# A nanobody against the strand-and-loop surface of a YxeA family protein

The surface covered by this nanobody consisted of several strands of a YxeA family protein and the loops adjoining them. It was largely polar, with charged and hydroxyl-bearing side chains interspersed with a few aromatic rings. All structures and shifts in binding described here came from a computational assessment of predicted interfaces, and none was measured.

Target sequence: MFKDQAYTQIKGEGKLDNQHKQYEYTLPAYNEKGEEIQLTFSKFGEDQFKQGAYLRLYMKDKDGKKVVTSYEEVKKEELPDKVKEKLQATP

Starting nanobody: QLQLVESGGGLVQAGGSMRLSCAASGSIAGYTVGWHRQAPGKQRELVAAINGGQTVYDDSVKGRFTISRDNTKNTVYLQMNSLKVEDTAVYYCARWDAHSANYDDYWGQGTQVTVSS

This is the structural model for those sequences.
């Protein structure tokens, strides 16, 4: 099973899921070729991601949809060039 | 198939303490494990949850309850101190993935905690 990955930047507040005590985000993400996909992922705990943070999202196919399975925070310098272009063009 | 088994419930006087255990038949590393409770006539509510070194608590139990985990035993504990009659409920252990929007929760069958005045 190959894991796909995409990159996003945290823009806007997450939606509180009080039953799981975590924040849910739905954001555009881009693969290394700059192709866009809307991904939904969550952050456990009482704190949201810092605005502007960059994430590398790992995903897999489930029932014909991409599902985020894990993520890590990355520095801007770790972003593929195509991703940087797409994120700067997005307000 | 993952199984979660709660234990440690029973009858306790108000002001007392009780420790619940949730034993998992498989690994819980990398997942969120939490305790929910359901009092008679009320909706089930999250009491506490732990993922790695991070914990969260419902405001009604902060300072009185402590959640912890032992990954070598695949077990999560809920230490309940200064118990109140209002804490009377069936307590359920649950495990879920906090990274995706598709949580795939696993639930135990519950253990009764009764706090008498």
């Amino acid at each position: 099973m190959f894991k796909d990955q995409a990159y996003t930047q945290i823009k806007g507040e997450g939606k509180l899921d009080n039953q799981h005590k975590q924040y849910e985000y739905t954001l555009p993400a881009y693969n290394e070729k700059g192709e866009e996909i809307q991904l939904t992922f969550s952050k456990f705990g009482e704190d949201q991601f810092k605005q502007g943070a960059y994430l590398r999202l790992y995903m897999k196919d489930k029932d014909g949809k991409k599902v985020v399975t894990s993520y890590e925070e990355v520095k801007k310098e770790e972003l593929p060039d195509k991703v940087k272009e797409k994120l700067q063009a997005t307000p | 198939q993952l199984q979660l088994v709660e234990s440690g419930g029973g009858l306790v006087q108000a002001g007392g303490s009780m420790r619940l255990s949730c034993a998992a038949s498989g690994s819980i590393a990398g997942y969120t494990v939490g305790w929910h409770r359901q009092a008679p006539g009320k909706q089930r509510e999250l009491v506490a949850a732990i993922n790695g070194g991070q914990t969260v608590y419902d405001d009604s139990v902060k300072g009185r309850f402590t959640i912890s985990r032992d990954n070598t035993k695949n077990t999560v504990y809920l230490q309940m101190n200064s118990l109140k009659v209002e804490d009377t409920a069936v307590y359920y252990c649950a495990r879920w993935d906090a990274h995706s929007a598709n949580y795939d929760d696993y639930w135990g069958q519950g253990t009764q905690v009764t706090v008498s005045s």

Residues were numbered sequentially along each chain, without an antibody scheme. Initially, binder residues from all three complementarity-determining regions (CDRs) gathered around target Phe44, while CDR3 also reached target His20, Gln22 and Ser42. Each mutant was compared with the parent sequence, meaning the best design up to that point.

## Around target Phe44 and His20

A98S, in CDR3, was predicted to boost binding. Like alanine, the serine rested against target Phe44, but it also hydrogen-bonded to target Gln22, probably helping by supplying a polar partner with little added bulk. The change was carried forward.

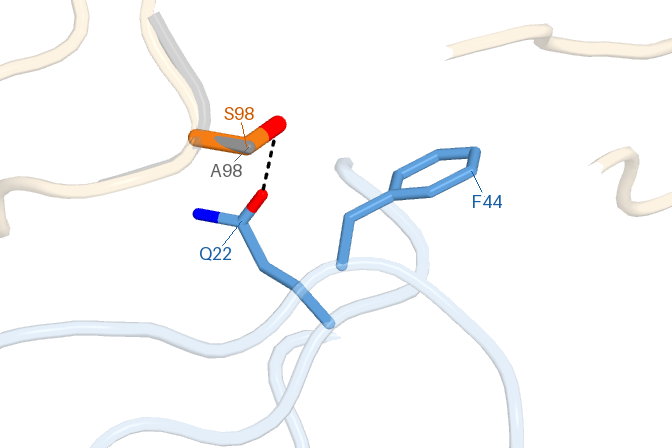
A98S beside target Gln22 and Phe44, with the old side chain in gray, the new one in orange and target residues in blue. The close-ups each come from a single predicted structure, whose polar contacts are dashed; the description keeps to bonds found in a majority of the models.

The CDR2 change Q54V left predicted binding about the same and was not kept. Both glutamine and valine lay against target Phe44, so greater hydrophobicity seemed to offer little here.

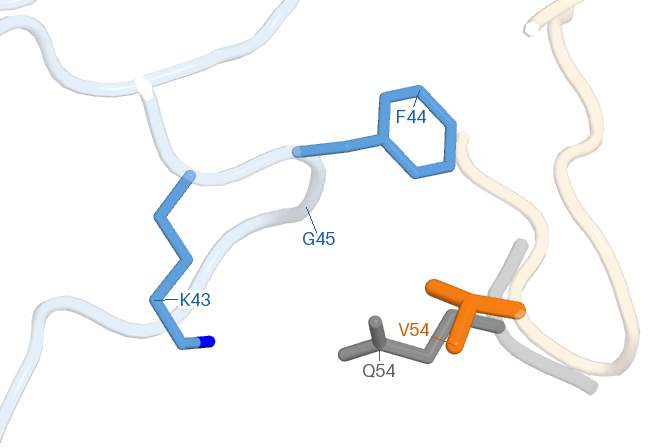
Q54V with target Lys43, Phe44 and Gly45.

A mutant combining A49S in CDR2 with W96L in CDR3 underperformed severely in silico and was discarded. Binder Ala49 had contacted target Phe44, and binder Trp96 had leaned on target His20, but the mutant could not be placed reliably. Either a hydroxyl in a nonpolar contact or the loss of the broad indole ring might have been responsible.

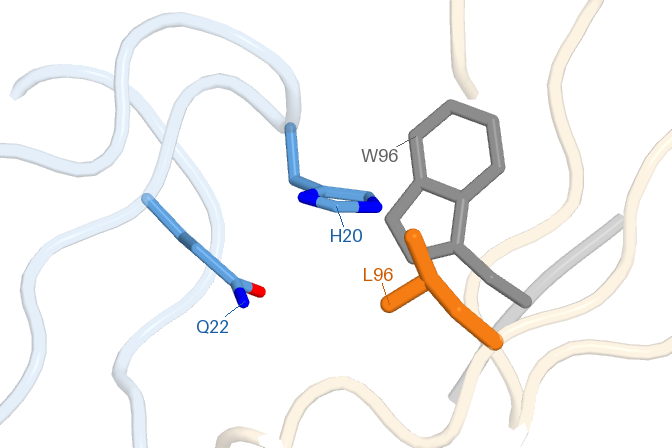
W96L with target His20 and Gln22.

With W96Q and D105N, both in CDR3, the nanobody was less likely to bind, by the model, and the parent sequence stood. The tryptophan had lain against target His20 and the aspartate had hydrogen-bonded to it. No dependable binding geometry emerged, suggesting that the histidine was better served by an aromatic neighbour, an acidic one, or both.

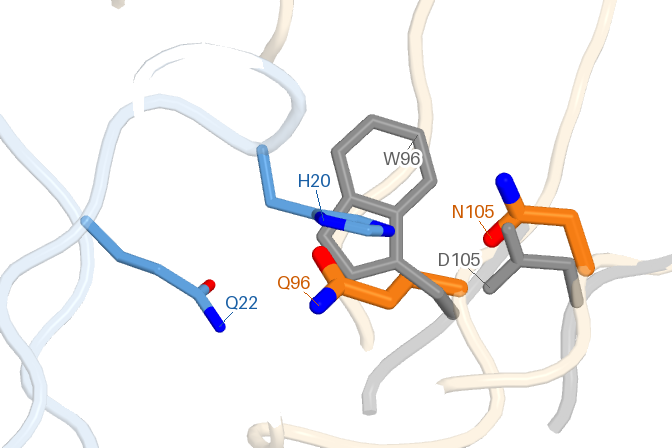
W96Q and D105N laid onto the parent sequence's pose, with target His20 and Gln22.

## CDR3 at target Ser42 and Gln22

The CDR3 pair H99Y and D105E outperformed the parent sequence in silico and was adopted. Binder Tyr99 kept the histidine's main-chain hydrogen bond with target Ser42 and its contacts with target Thr69, Ser70 and Tyr71, while binder Glu105 kept the bond to target His20. A larger ring or a longer acid may have fitted better, but the unchanged contacts did not explain the gain.

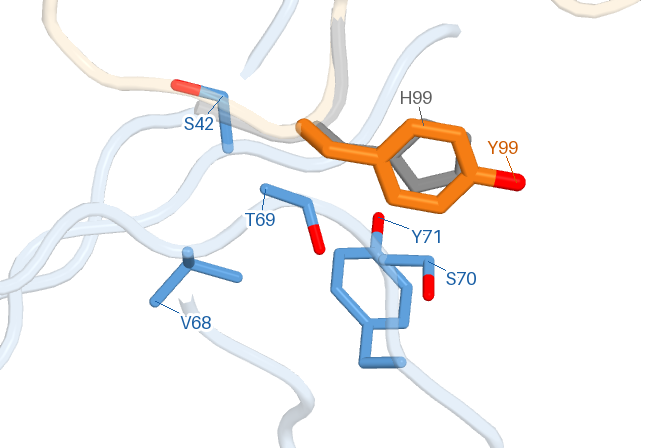
H99Y with target Ser42, Val68, Thr69, Ser70 and Tyr71.

S98D was predicted to diminish binding sharply and was dropped. The serine had bonded to target Gln22 while touching target Phe44, whereas the aspartate mutant had no convincing placement. Partly burying a carboxylate beside an aromatic ring was a plausible cause, since charged groups are costly to strip of water.

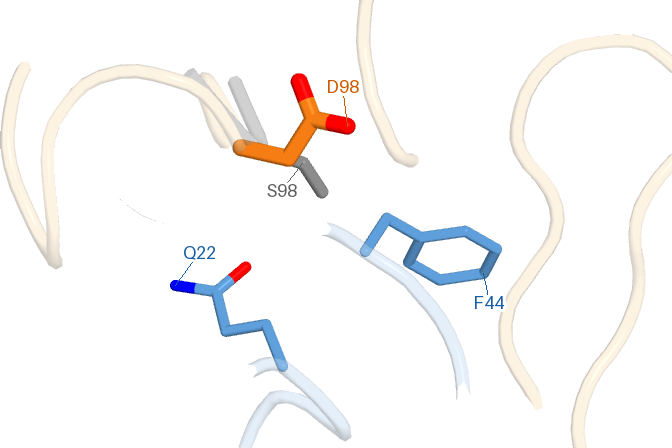
S98D with target Gln22 and Phe44.

## CDR2 and its neighbours at target Lys21 and Phe44

D58Y, in CDR2, made no appreciable difference in silico and was not retained. Neither side chain held a lasting contact with the target, which probably explained why so different a residue was tolerated.

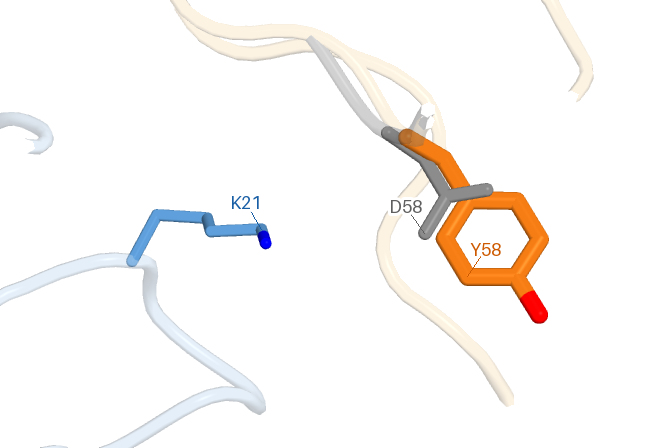
D58Y with target Lys21.

Together, A49M and S98Q left the nanobody about as likely to bind, by the model. Binder Met49 reached beyond target Phe44 to His20 and Lys21, and binder Asp58 gained a salt bridge to that lysine. However, binder Gln98 only grazed the surface, and target Gln22 lost its hydrogen bonds to binder positions 96 and 98. Gains and losses may have cancelled, and neither change was kept.

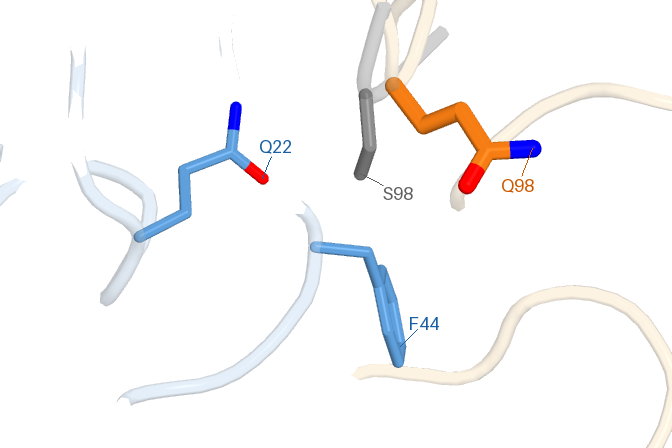
S98Q with target Gln22 and Phe44.

Pairing T32P in CDR1 with Y57E in CDR2 gave a mutant that underperformed in silico and was set aside. Proline still met target Phe44, as threonine had, but glutamate lost the tyrosine's faint contact with target Lys21. Binder Ser98 also disengaged from target Gln22 and Phe44. Proline's constrained backbone may have shifted the neighbouring loops, although the two changes could not be separated.

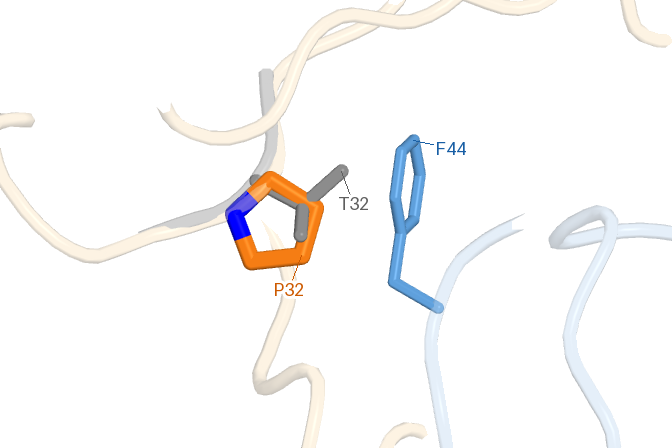
T32P with target Phe44.

Predicted binding was essentially unaltered by Q54D, which was not adopted. Aspartate stayed against target Phe44, as glutamine and valine had. Such indifference to chemistry suggested a position at the rim, partly exposed to water.

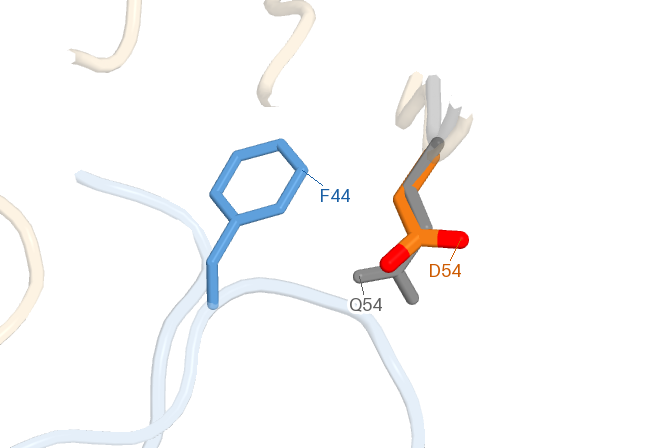
Q54D with target Phe44.

V56R, also in CDR2, was predicted to diminish binding and was rejected. Arginine preserved the valine's contacts with target Lys21, Phe44, Gly45 and Glu46, and added hydrogen bonds to the target backbone at Lys21 and Gly45. Binder Ser98, however, parted from target Phe44. The new bonds apparently did not repay the cost of accommodating a long, charged side chain.

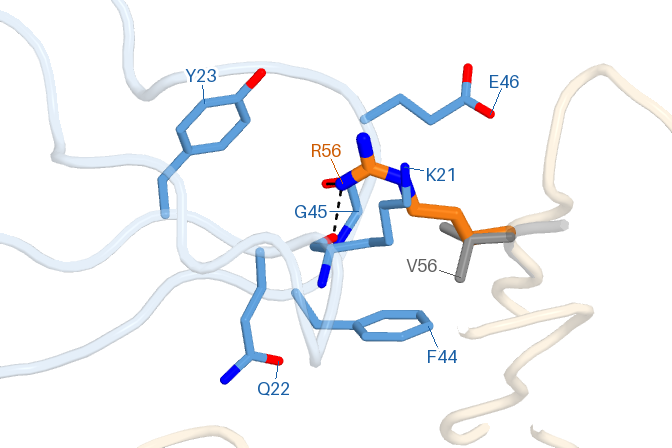
V56R with target Lys21, Gln22, Tyr23, Phe44, Gly45 and Glu46.

## The CDR3 tip and the rim around target Phe44

The CDR3 mutant N102Y performed on a par with the parent sequence in silico and went no further. Asparagine had no stable partner, whereas tyrosine hydrogen-bonded to target Asp17 and Gln22 and lay against target His20. These added contacts did not account for the neutral result.

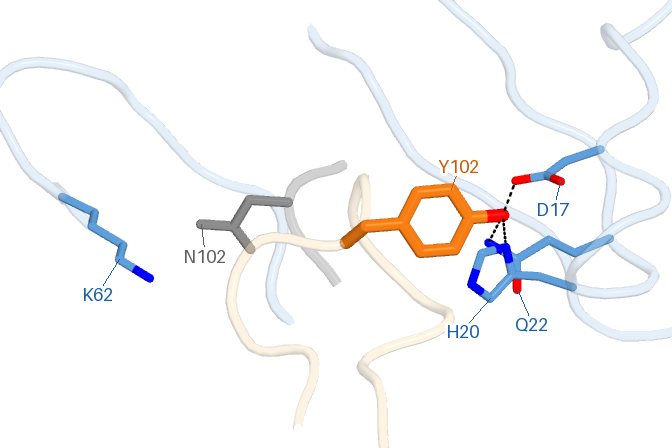
N102Y with target Asp17, His20, Gln22 and Lys62.

Q54I with S100N had little effect on modelled binding, so the parent sequence remained. Isoleucine maintained the contact with target Phe44, and asparagine, like serine, only brushed target Val67 and Val68. Binder Ala101 gained contact with target His20, and binder Tyr103 with target Lys62 and Val67, perhaps offsetting the withdrawal of binder Ser98 from target Gln22 and Phe44.

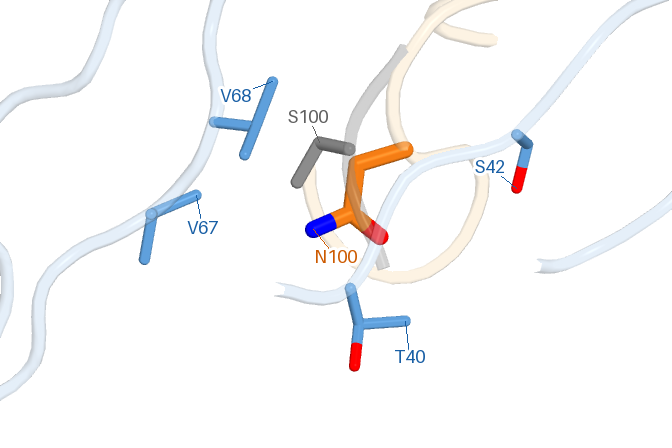
S100N with target Thr40, Ser42, Val67 and Val68.

N51L in CDR2 and A101P in CDR3 made the nanobody more likely to bind, by the model, and both were carried forward. Leucine replaced a polar amide against target Phe44, while proline extended the alanine's contact with target Thr40 to Glu24 and Phe41. Binder Ser100 gained a hydrogen bond to the backbone of target Val68, although binder Trp96 and Ser98 lost theirs to target Gln22. Better nonpolar packing, a stiffer loop, or both could have contributed.

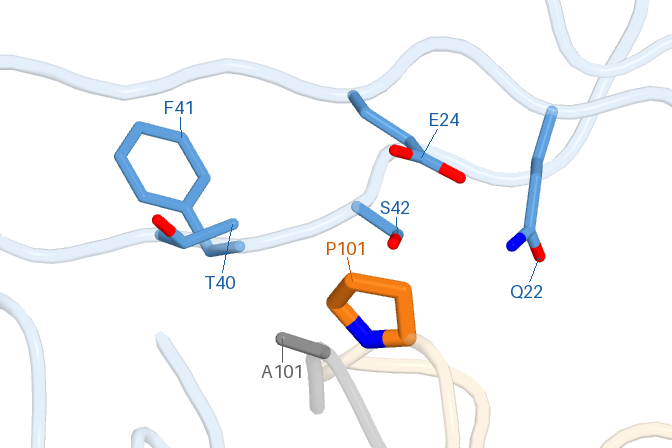
A101P with target Gln22, Glu24, Thr40, Phe41 and Ser42.

The combination of Y57T, S98R and P101N underperformed by a wide margin in silico and was discarded. Threonine lost the tyrosine's slight contacts with target Lys21 and Glu46, and the bulky arginine merely skimmed target Gln22 and Ser42. Asparagine gave up most of the proline's packing, and binder Ser100 lost its bond to target Val68. The CDR3 tip seemed to have loosened, though no single change could be blamed.

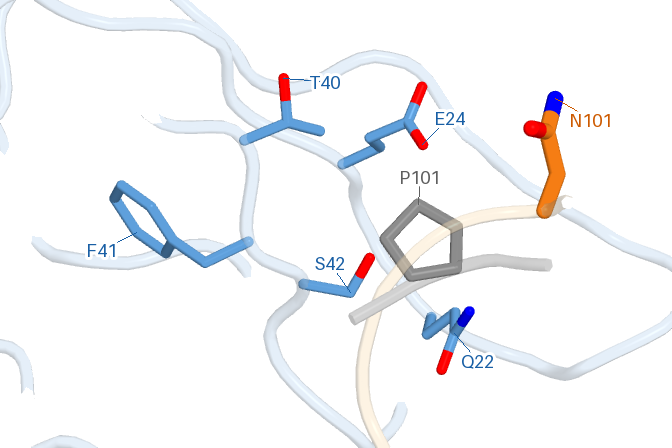
P101N with target Gln22, Glu24, Thr40, Phe41 and Ser42.

Applied to the newer parent sequence, Q54I and S100N were predicted to diminish binding and were not kept. Isoleucine again met target Phe44, but binder position 100 now had a hydrogen bond to lose, and asparagine did not maintain that link to target Val68. Binder Pro101 also left target Glu24, Thr40 and Phe41. The effect of this pair evidently depended on the surrounding sequence.

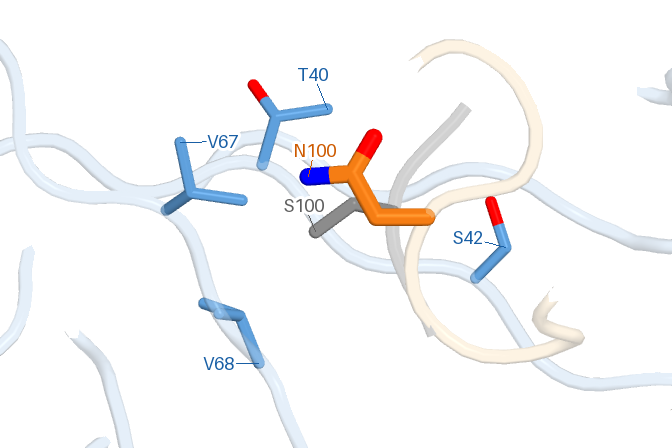
S100N with target Thr40, Ser42, Val67 and Val68.

A mutant carrying Q54I with the CDR3 changes D97S and N102R outperformed in silico and became the parent sequence. Arginine formed a salt bridge with target Glu24, where asparagine had been unengaged. Binder position 54 still met target Phe44, and position 97 remained at the fringe of target Gln22. Binder Pro101 traded its earlier partners for target His20, and backbone hydrogen bonds linked binder Ser98 and Tyr103 to target Gln22 and Lys62, respectively. Charge pairing was an attractive explanation, but it was not tested alone.

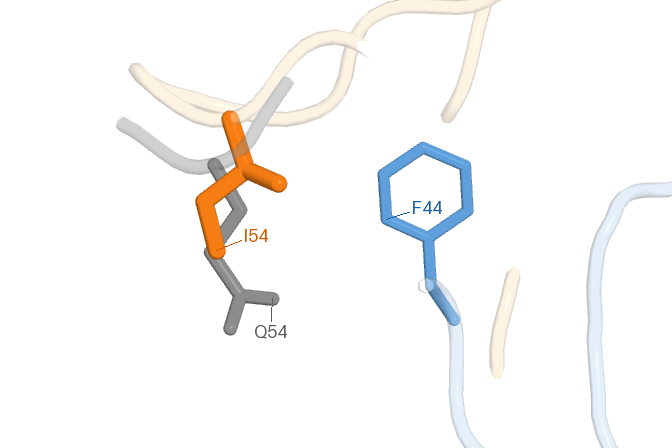
Q54I with target Phe44.

T32N, S100K and R102K together left the nanobody far less likely to bind, by the model, and were dropped. The replaced residues had engaged target Phe44, Val68 and Glu24, respectively, and no trustworthy complex was obtained without them. Lysine preserved the charge at binder position 102 but may have been too long at 100, although the cause remained unresolved.

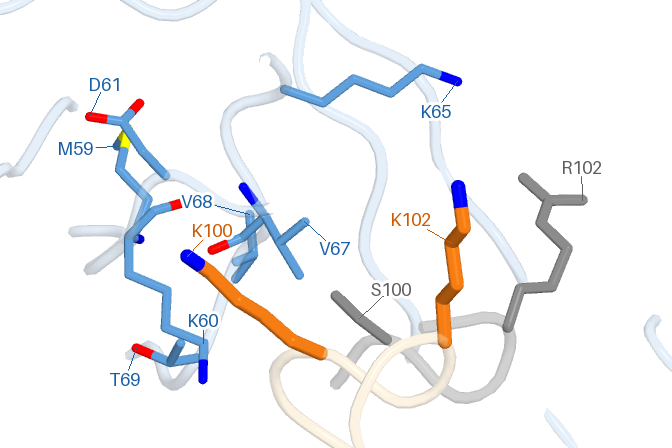
S100K and R102K laid onto the parent sequence's pose, with target Met59, Lys60, Asp61, Lys65, Val67, Val68 and Thr69.

T32V with S100N was predicted to boost binding, and both changes were adopted. Valine kept threonine's branched shape against target Phe44 while exchanging a hydroxyl for a methyl group, which plausibly suited the ring. This time asparagine preserved the serine's bond to the backbone of target Val68. Binder Tyr103 gained contact with target Lys62, while binder Tyr99 lost touch with target Val68. The benefit could not be assigned to either change alone.

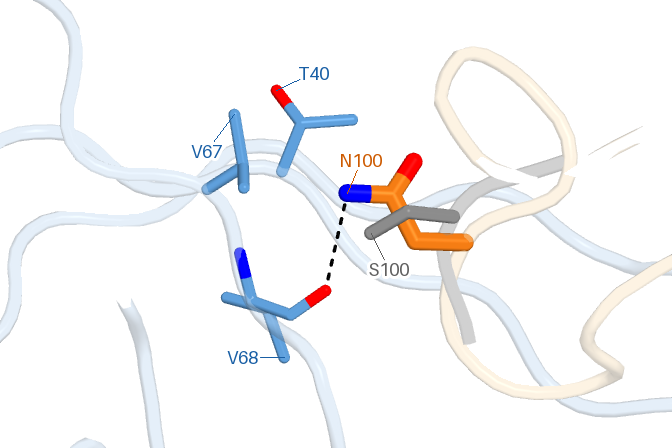
S100N with target Thr40, Val67 and Val68.

## The interface as a whole

The best design carried T32V, N51L, Q54I, D97S, A98S, H99Y, S100N, A101P, N102R and D105E. It far outperformed the starting nanobody in silico, and its interface was predicted with confidence.

Final sequence: QLQLVESGGGLVQAGGSMRLSCAASGSIAGYVVGWHRQAPGKQRELVAAILGGITVYDDSVKGRFTISRDNTKNTVYLQMNSLKVEDTAVYYCARWSSYNPRYDEYWGQGTQVTVSS

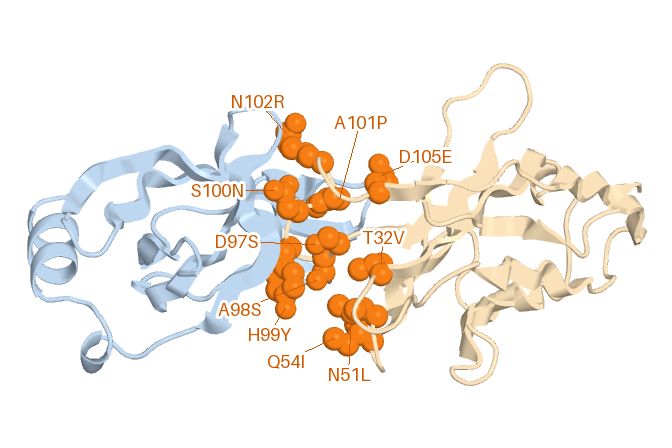
The whole final complex, with the target in pale blue, the binder in pale orange and side chains that differ from the start as orange spheres.

The predictions favored a nonpolar collar around target Phe44, formed by binder Val32, Ala49, Leu51, Ile54 and Val56, although position 54 also accepted polar and acidic residues. At target His20, they favored an aromatic partner and an acid, supplied by binder Trp96 and Glu105. Along the strands, the preferred CDR3 had a small, uncharged serine at 98, an aromatic residue at 99 whose backbone paired with target Ser42, and a compact polar residue at 100 bonded to target Val68. These were followed by proline at 101, arginine at 102 facing target Glu24, and tyrosine at 103 against target Lys62 and Val67. Most of these preferences were inferred from combined changes or from the modelled contacts.

The predictions argued most directly against aspartate at binder position 98 and arginine at 56. Combinations that removed binder Trp96 or Pro101, or placed proline or asparagine at 32, also fared poorly. Additional hydrogen bonds were no guarantee of improvement, and the model tended to favor designs that kept the packing around target Phe44 compact while CDR3 stayed seated on the strands.